Designing a minibinder for the HPr phosphocarrier protein

On the HPr family phosphocarrier protein from Paenibacillaceae, helices and their neighboring loops form a patch of exposed leucine and methionine, bordered by serines, a glutamine and an arginine. A 94-residue helical minibinder covers this surface. Every structure and binding outcome here comes from computation, and none is measured.

Target sequence: MQKTYQVMSMSGIHARPAQKIAEVAQKYAEEVHLVKGGQMYNAKSLLMILSMGVRYKEEITVIATGEGSELIINEIGNLLCNK

Starting binder: GKAALRKLAEKVRPAVEEYVEQKKKKKGDEDDEAVEDLYIIFEAFEDEVEAAEAADDDGDDADERLRRLFERALEGNLSPDGLREFRRALRRAR

Predicted structure:
């Protein structure tokens, strides 16, 4: 399952939002990935998230499979939208 | 996790400390976020180095991947001026 979100954090995805995303993803048993510009990043790796360089209004796709995938995708999407 | 990654991590720590110290002397709202980002980026890098060492990873590919990720994290999270200041501190830390 995958959904695409527009980043609405005015600072983009800086270190604090990145920490929250990684923390949430690490609680999920299956793989979670973020996609920017056709590149896949492991959402459980804080360093990979930080390396993405995501800015305000950029579009990020969240990909997860398995049981609970819709829930984890929505949760990470909320963090990307600064909710 | 090889000796080269550990050497990089050891060199990065004093550079981070010097960068933060220089920012403490400057009253600036604009760069407070960059200081916090730098600490978080460095801690994330150290965690990956430690994980690579624990996995007994002897591949040069792992070293180069971690180095590239760290550099991209810096480039994406520091201003051009901040990146130049940090790189200067990194050269002095040797």
């Amino acid at each position: 399952m995958q959904k695409t979100y527009q980043v609405m954090s005015m600072s983009g995805i800086h270190a604090r939002p990145a920490q929250k995303i990684a923390e949430v993803a690490q609680k999920y048993a299956e793989e979670v990935h973020l996609v920017k510009g056709g590149q896949m990043y492991n959402a459980k790796s804080l360093l990979m998230i930080l390396s993405m360089g995501v800015r305000y209004k950029e579009e990020i796709t969240v990909i997860a499979t398995g049981e609970g995938s819709e829930l984890i995708i929505n949760e990470i999407g909320n963090l990307l939208c600064n909710k | 996790g090889k000796a080269a990654l550990r050497k990089l991590a050891e060199k990065v720590r004093p550079a981070v400390e010097e960068y933060v110290e220089q920012k403490k002397k400057k009253k600036g709202d604009e760069d407070d976020e960059a200081v916090e980002d730098l600490y978080i980026i460095f801690e994330a890098f150290e965690d990956e180095v430690e994980a690579a060492e624990a996995a007994d990873d002897d591949g040069d590919d792992a070293d180069e991947r971690l180095r590239r990720l760290f550099e991209r994290a810096l480039e994406g999270n520091l201003s051009p001026d901040g990146l130049r200041e940090f790189r200067r501190a990194l050269r002095r830390a040797r």

From the binder's second helix, E36 forms a salt bridge with target R16, D37 and I40 rest against target A15, and I40 also meets target Q19. Binder I41, A44 and E48 cover the target's leucines L46, L47 and L50, with E48 hydrogen bonding to target S45. From the third helix, L69, R72 and A73 lie across target L47, M48, L50 and S51, while binder N77 hydrogen bonds to the backbone of target L50.

Each mutant adds swaps to the baseline, meaning the best binder so far.

Computed against the starting design, D37T, D47E and G76A are positive for binding. Binder T37 touches target A15 more lightly than the aspartate did, E47 makes no lasting contact, and A76 grazes target L50 and G53. Binder I41 also loosens from target L50. These contacts don't explain the gain, though alanine may steady the helix better than glycine. All three swaps carry forward.

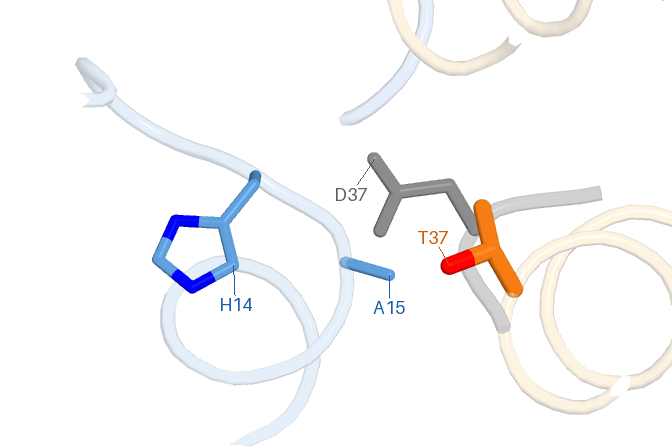
D37T beside target H14 and A15, with the old side chain gray, the new one orange and target residues blue. These views use one predicted model apiece and draw its polar contacts as dashes; the text follows the consensus of the predictions, so the two can differ.

Within the binder, I40V, L69A and A76L decrease predicted affinity. V40 still meets target A15 and Q19, A69 still meets target L47 and M48, and L76 settles against target S51 and G53. The two shortened side chains probably bury less nonpolar surface.

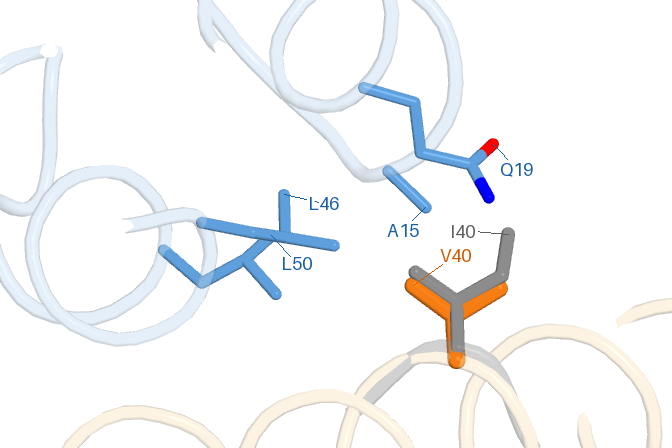
I40V among target A15, Q19, L46 and L50.

Carrying F45M and E48T, the binder is predicted to bind about as before, so the baseline stays. M45 only brushes target L47, as the phenylalanine did. T48 gives up the glutamate's hydrogen bond to target S45 and most of its contact with L47, suggesting that neither is essential.

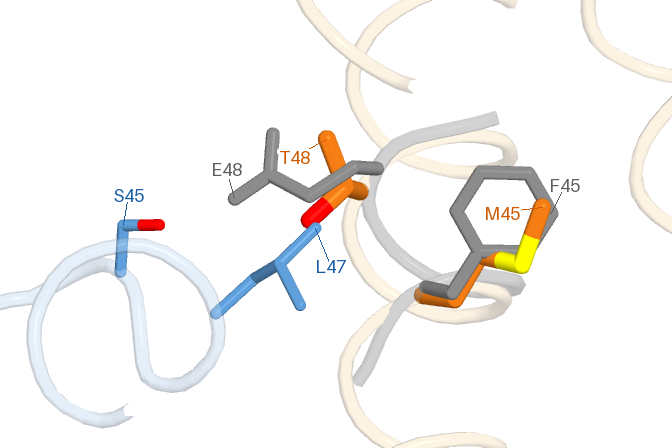
E48T and F45M near target S45 and L47.

For the A44F, L69E and F70K mutant, we'd expect binding to be far weaker than the baseline's. No reliable bound arrangement emerges. Phenylalanine may crowd target L46 and L47 where alanine fitted, while the other swaps bring charges toward the greasy target L47.

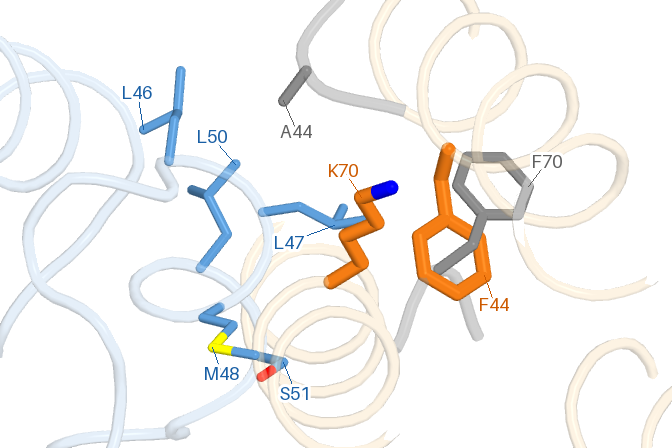
A44F and F70K laid onto the baseline's pose, by target L46, L47, M48 and L50.

Relative to the baseline, L69I, F70I and N77F sharply lower predicted affinity. The binder's placement becomes uncertain. Phenylalanine cannot reproduce the asparagine's hydrogen bond to the backbone of target L50, though the two branched isoleucines could also disturb the third helix.

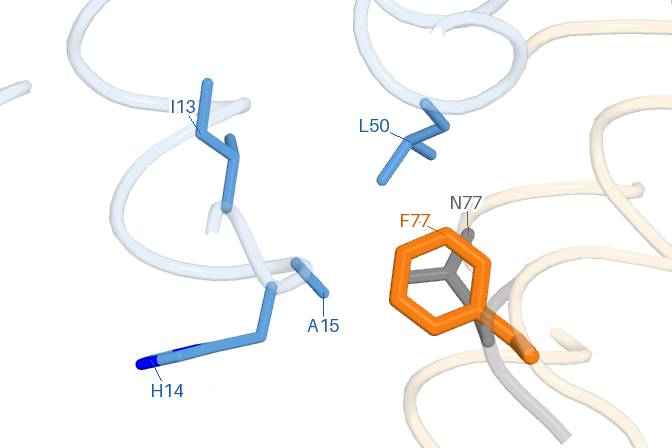
N77F near target I13, H14, A15 and L50.

E36K with F70H computes as strongly negative for binding, leaving no dependable complex to inspect. Lysine puts a positive charge where glutamate paired with target R16, so repulsion is plausible. Binder F70 hardly reached target L47, but may support the binder's own fold.

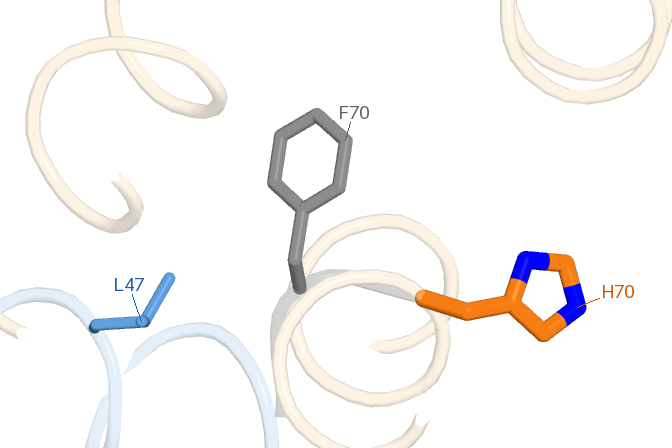
F70H overlaid on the baseline's pose, next to target L47.

Together, A44N, E48D and A73S greatly decrease the binder's modelled affinity. N44 still lies against target L46 and L47, D48 loses the bond to target S45, and S73 trades packing on target L50 for a hydrogen bond to the L47 backbone. Binder I40 and I41 gain leucine contacts, but burying polar groups in place of two alanines may cost more.

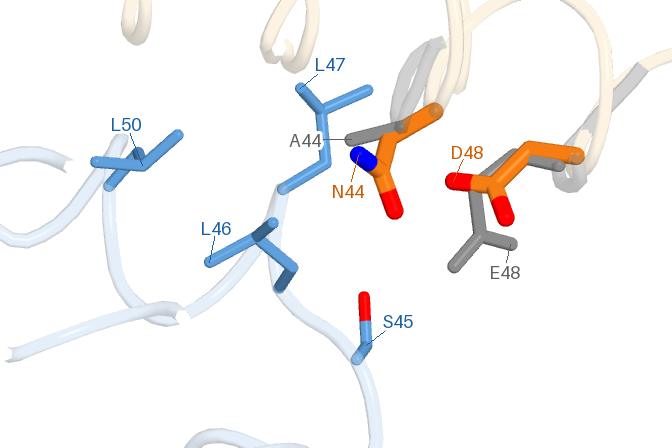
A44N and E48D beside target S45, L46, L47 and L50.

With L66Y, L69F and A73Q, the binder is predicted to bind far less readily, and it finds no convincing position. All three side chains grow. Since the originals sat by target L47, M48 and L50, the extra bulk may hold the third helix away.

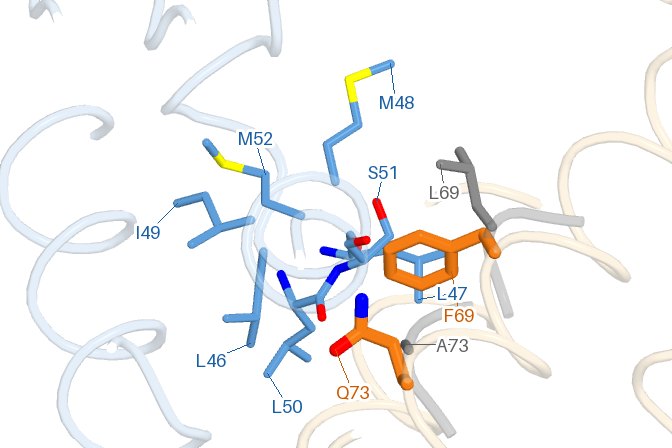
L69F and A73Q laid onto the baseline's pose, facing target L46 through M52.

For E48K with L69M, we'd expect weaker binding than the baseline's. K48 loses the hydrogen bond to target S45 and only skims L47. M69 keeps the leucine's partners, target L47 and M48, and binder A73 picks up target S51. Losing that bond was tolerated earlier, so the positive charge or the more flexible methionine is the likelier cause.

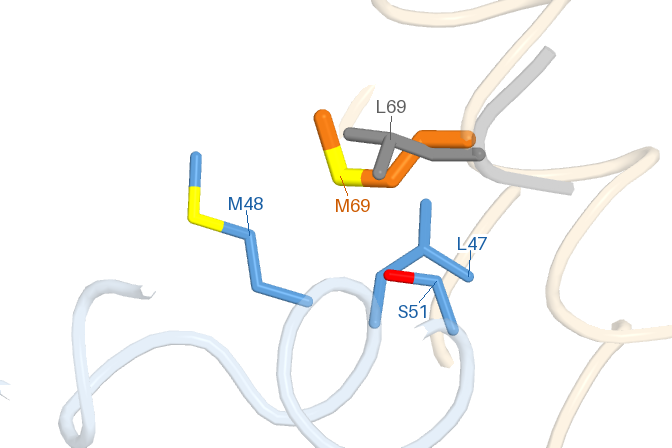
L69M against target L47, M48 and S51.

Against the baseline, E36K, F45D and L69F lower predicted affinity a great deal. Without a trustworthy complex, the cause is open. Lysine again removes the salt bridge to target R16, aspartate brings charge near target L47, and phenylalanine may fit poorly over target L47 and M48.

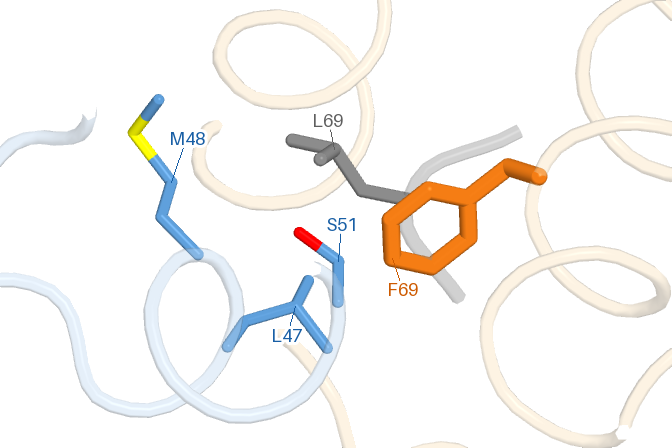
L69F beside target L47, M48 and S51.

The computed effect of E36R, I40T and N77D is strongly negative for binding, and the docking is unresolved. Arginine may repel target R16, and threonine offers target A15 less nonpolar surface. Aspartate also lacks the amide with which asparagine can donate a hydrogen bond to the backbone of target L50.

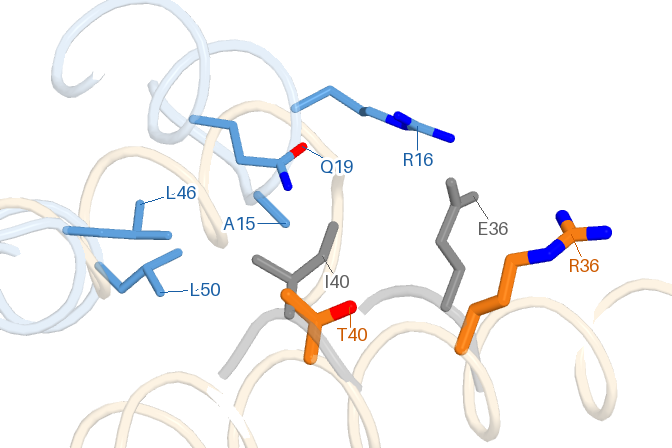
I40T and E36R placed on the baseline's pose, near target A15, R16 and Q19.

Within the binder, E36L and I40Y leave predicted affinity essentially unchanged, and neither is kept. L36 replaces the salt bridge with packing against target R16, while Y40 retains target A15 and Q19. Target S51 shifts its contact from binder R72 to L69 and A73, and binder E48 eases off target L47. The salt bridge seems replaceable, at least in this pairing.

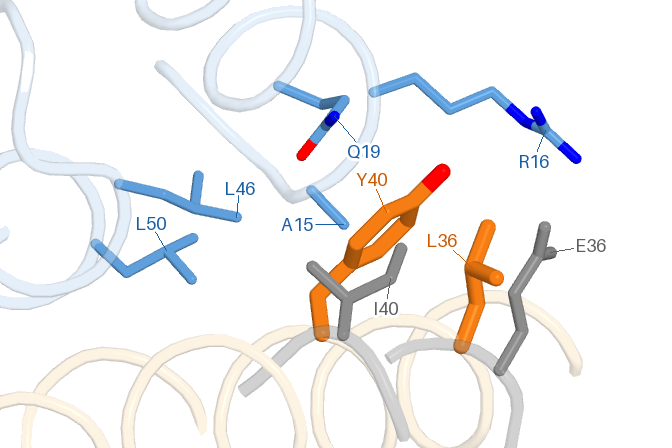
I40Y and E36L next to target A15, R16 and Q19.

Given I40K, F45N and R72K, the binder is expected to bind much less readily. Its new contacts can't be assigned with confidence. Lysine puts a charge where isoleucine covered target A15 and Q19, asparagine may weaken the binder's core, and K72 may not match the arginine's fit on target S51.

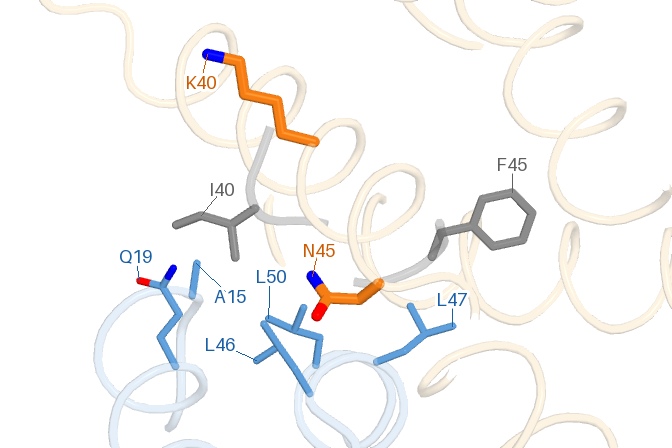
I40K and F45N overlaid on the baseline's pose, with target A15, Q19, L46 and L47.

For the I41L, F70L and R72Y mutant, predicted binding is weaker than the baseline's. L41 firms up a faint contact with target L50, L70 still just grazes target L47, and Y72 stays on target S51, joined by binder A73. The contacts offer no clear reason for the loss.

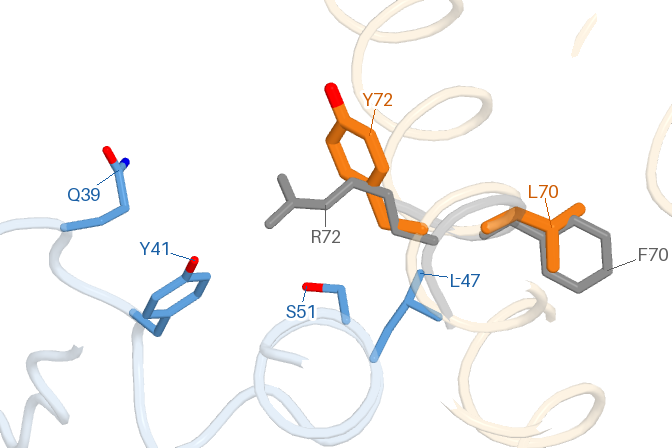
R72Y and F70L with target Q39, Y41, L47 and S51.

Compared with the baseline, L66W, L69Q and A76M lower modelled affinity. W66 and M76 make fuller contact with target L47 and G53, respectively. Q69 keeps target L47 and adds a hydrogen bond to target S51, but lets go of M48. The additions may not repay the loss of leucine's nonpolar cover.

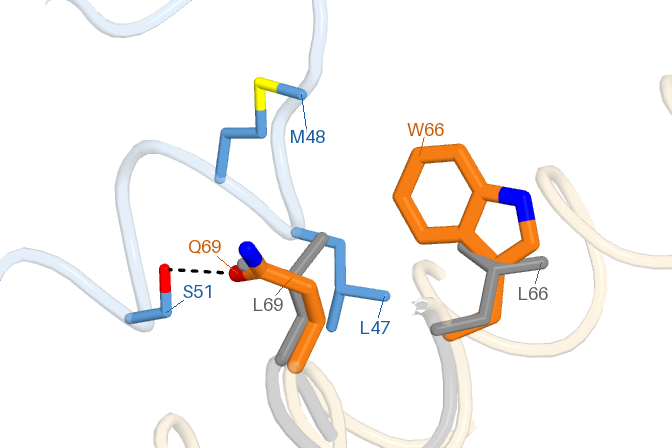
L69Q and L66W against target L47, M48 and S51.

Computed against the baseline, Q22R with L66V is positive for binding. Position 22, on the binder's first helix, has no persistent target contact before or after, and V66 brushes target L47 just as leucine did. The benefit may be indirect, through charge or internal packing. Both swaps join the baseline.

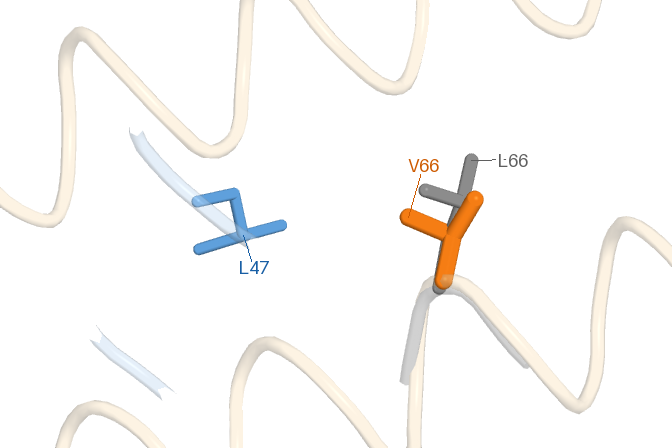
L66V beside target L47.

Within this updated binder, K7R, Y19F and A44G increase predicted affinity. Neither first-helix position engages the target, and G44 touches target L46 and L47 less than alanine did. Its neighbors gain, however: I40 reaches target L46, I41 regains target L50, and E43 hydrogen bonds to target Q19. Removing a methyl group may let the helix settle closer, although no mutant isolates that swap. All three are kept.

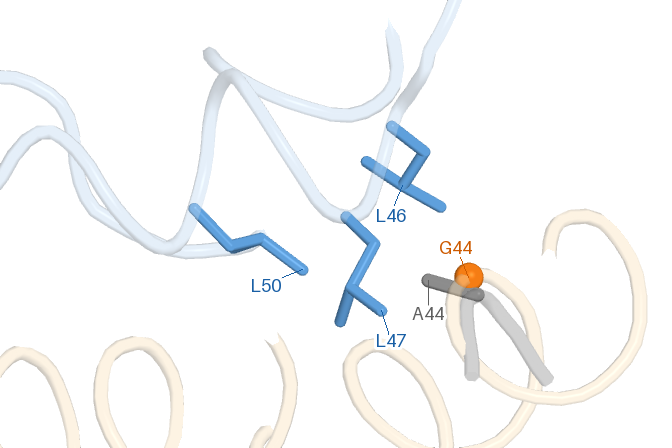
A44G facing target L46, L47 and L50.

Bearing I41M, E47W and R72Q, the binder is predicted to bind less readily. M41 holds on to target L50 and Q72 to target S51. W47 leans on target K44 and S45, where glutamate only skimmed target Q26 and L46. These contacts leave the decline unexplained, and the baseline stands.

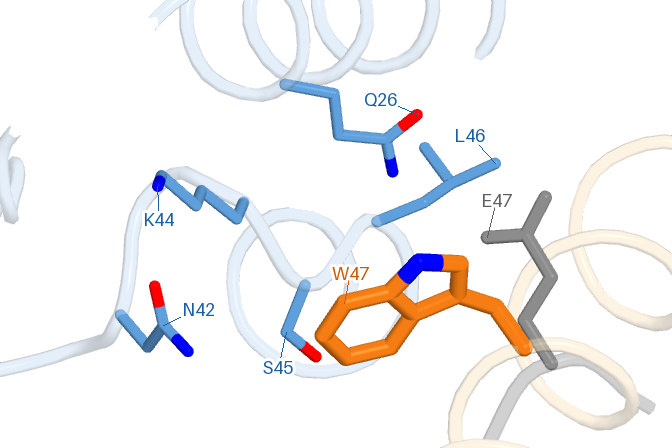
E47W near target Q26, K44, S45 and L46.

The best design overall carries K7R, Y19F, Q22R, D37T, A44G, D47E, L66V and G76A. Its predicted binding is far better than the starting design's, and its interface is modelled with confidence.

Final binder: GKAALRRLAEKVRPAVEEFVERKKKKKGDEDDEAVETLYIIFEGFEEEVEAAEAADDDGDDADERVRRLFERALEANLSPDGLREFRRALRRAR

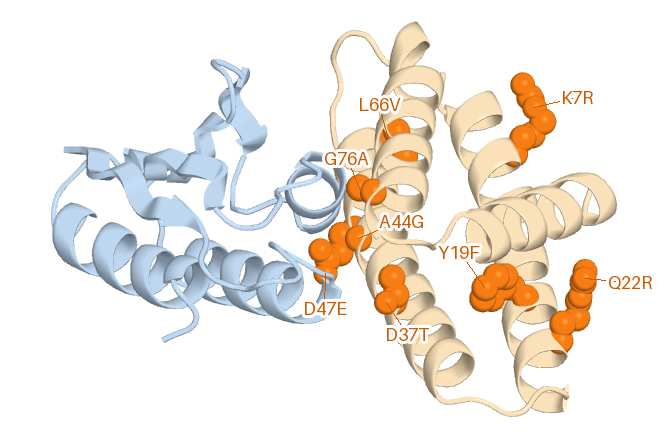
The final complex, with the target pale blue, the binder pale orange and side chains that differ from the start as orange spheres.

For this target, the predictions favor moderately sized nonpolar side chains over the exposed leucines: binder I40 on target A15, Q19 and L46, binder I41 and A73 on target L50, and binder L69 on target L47 and M48. Every mutant that replaces L69 fares worse, though always alongside other swaps. Binder positions 44 and 73 do best small, with glycine or alanine at 44 and alanine at 73.

Around that center, the favored design pairs binder N77 with the target L50 backbone, R72 with target S51, E43 with target Q19, E36 with target R16 and E48 with target S45. The last two look negotiable, since mutants with leucine at 36 or threonine at 48 hold level. The predictions argue against positive charge at binder position 36, charged or polar groups at 40, 44, 69 and 73, extra bulk at 44 and 73, and replacing binder F70, however slight its contact with the target.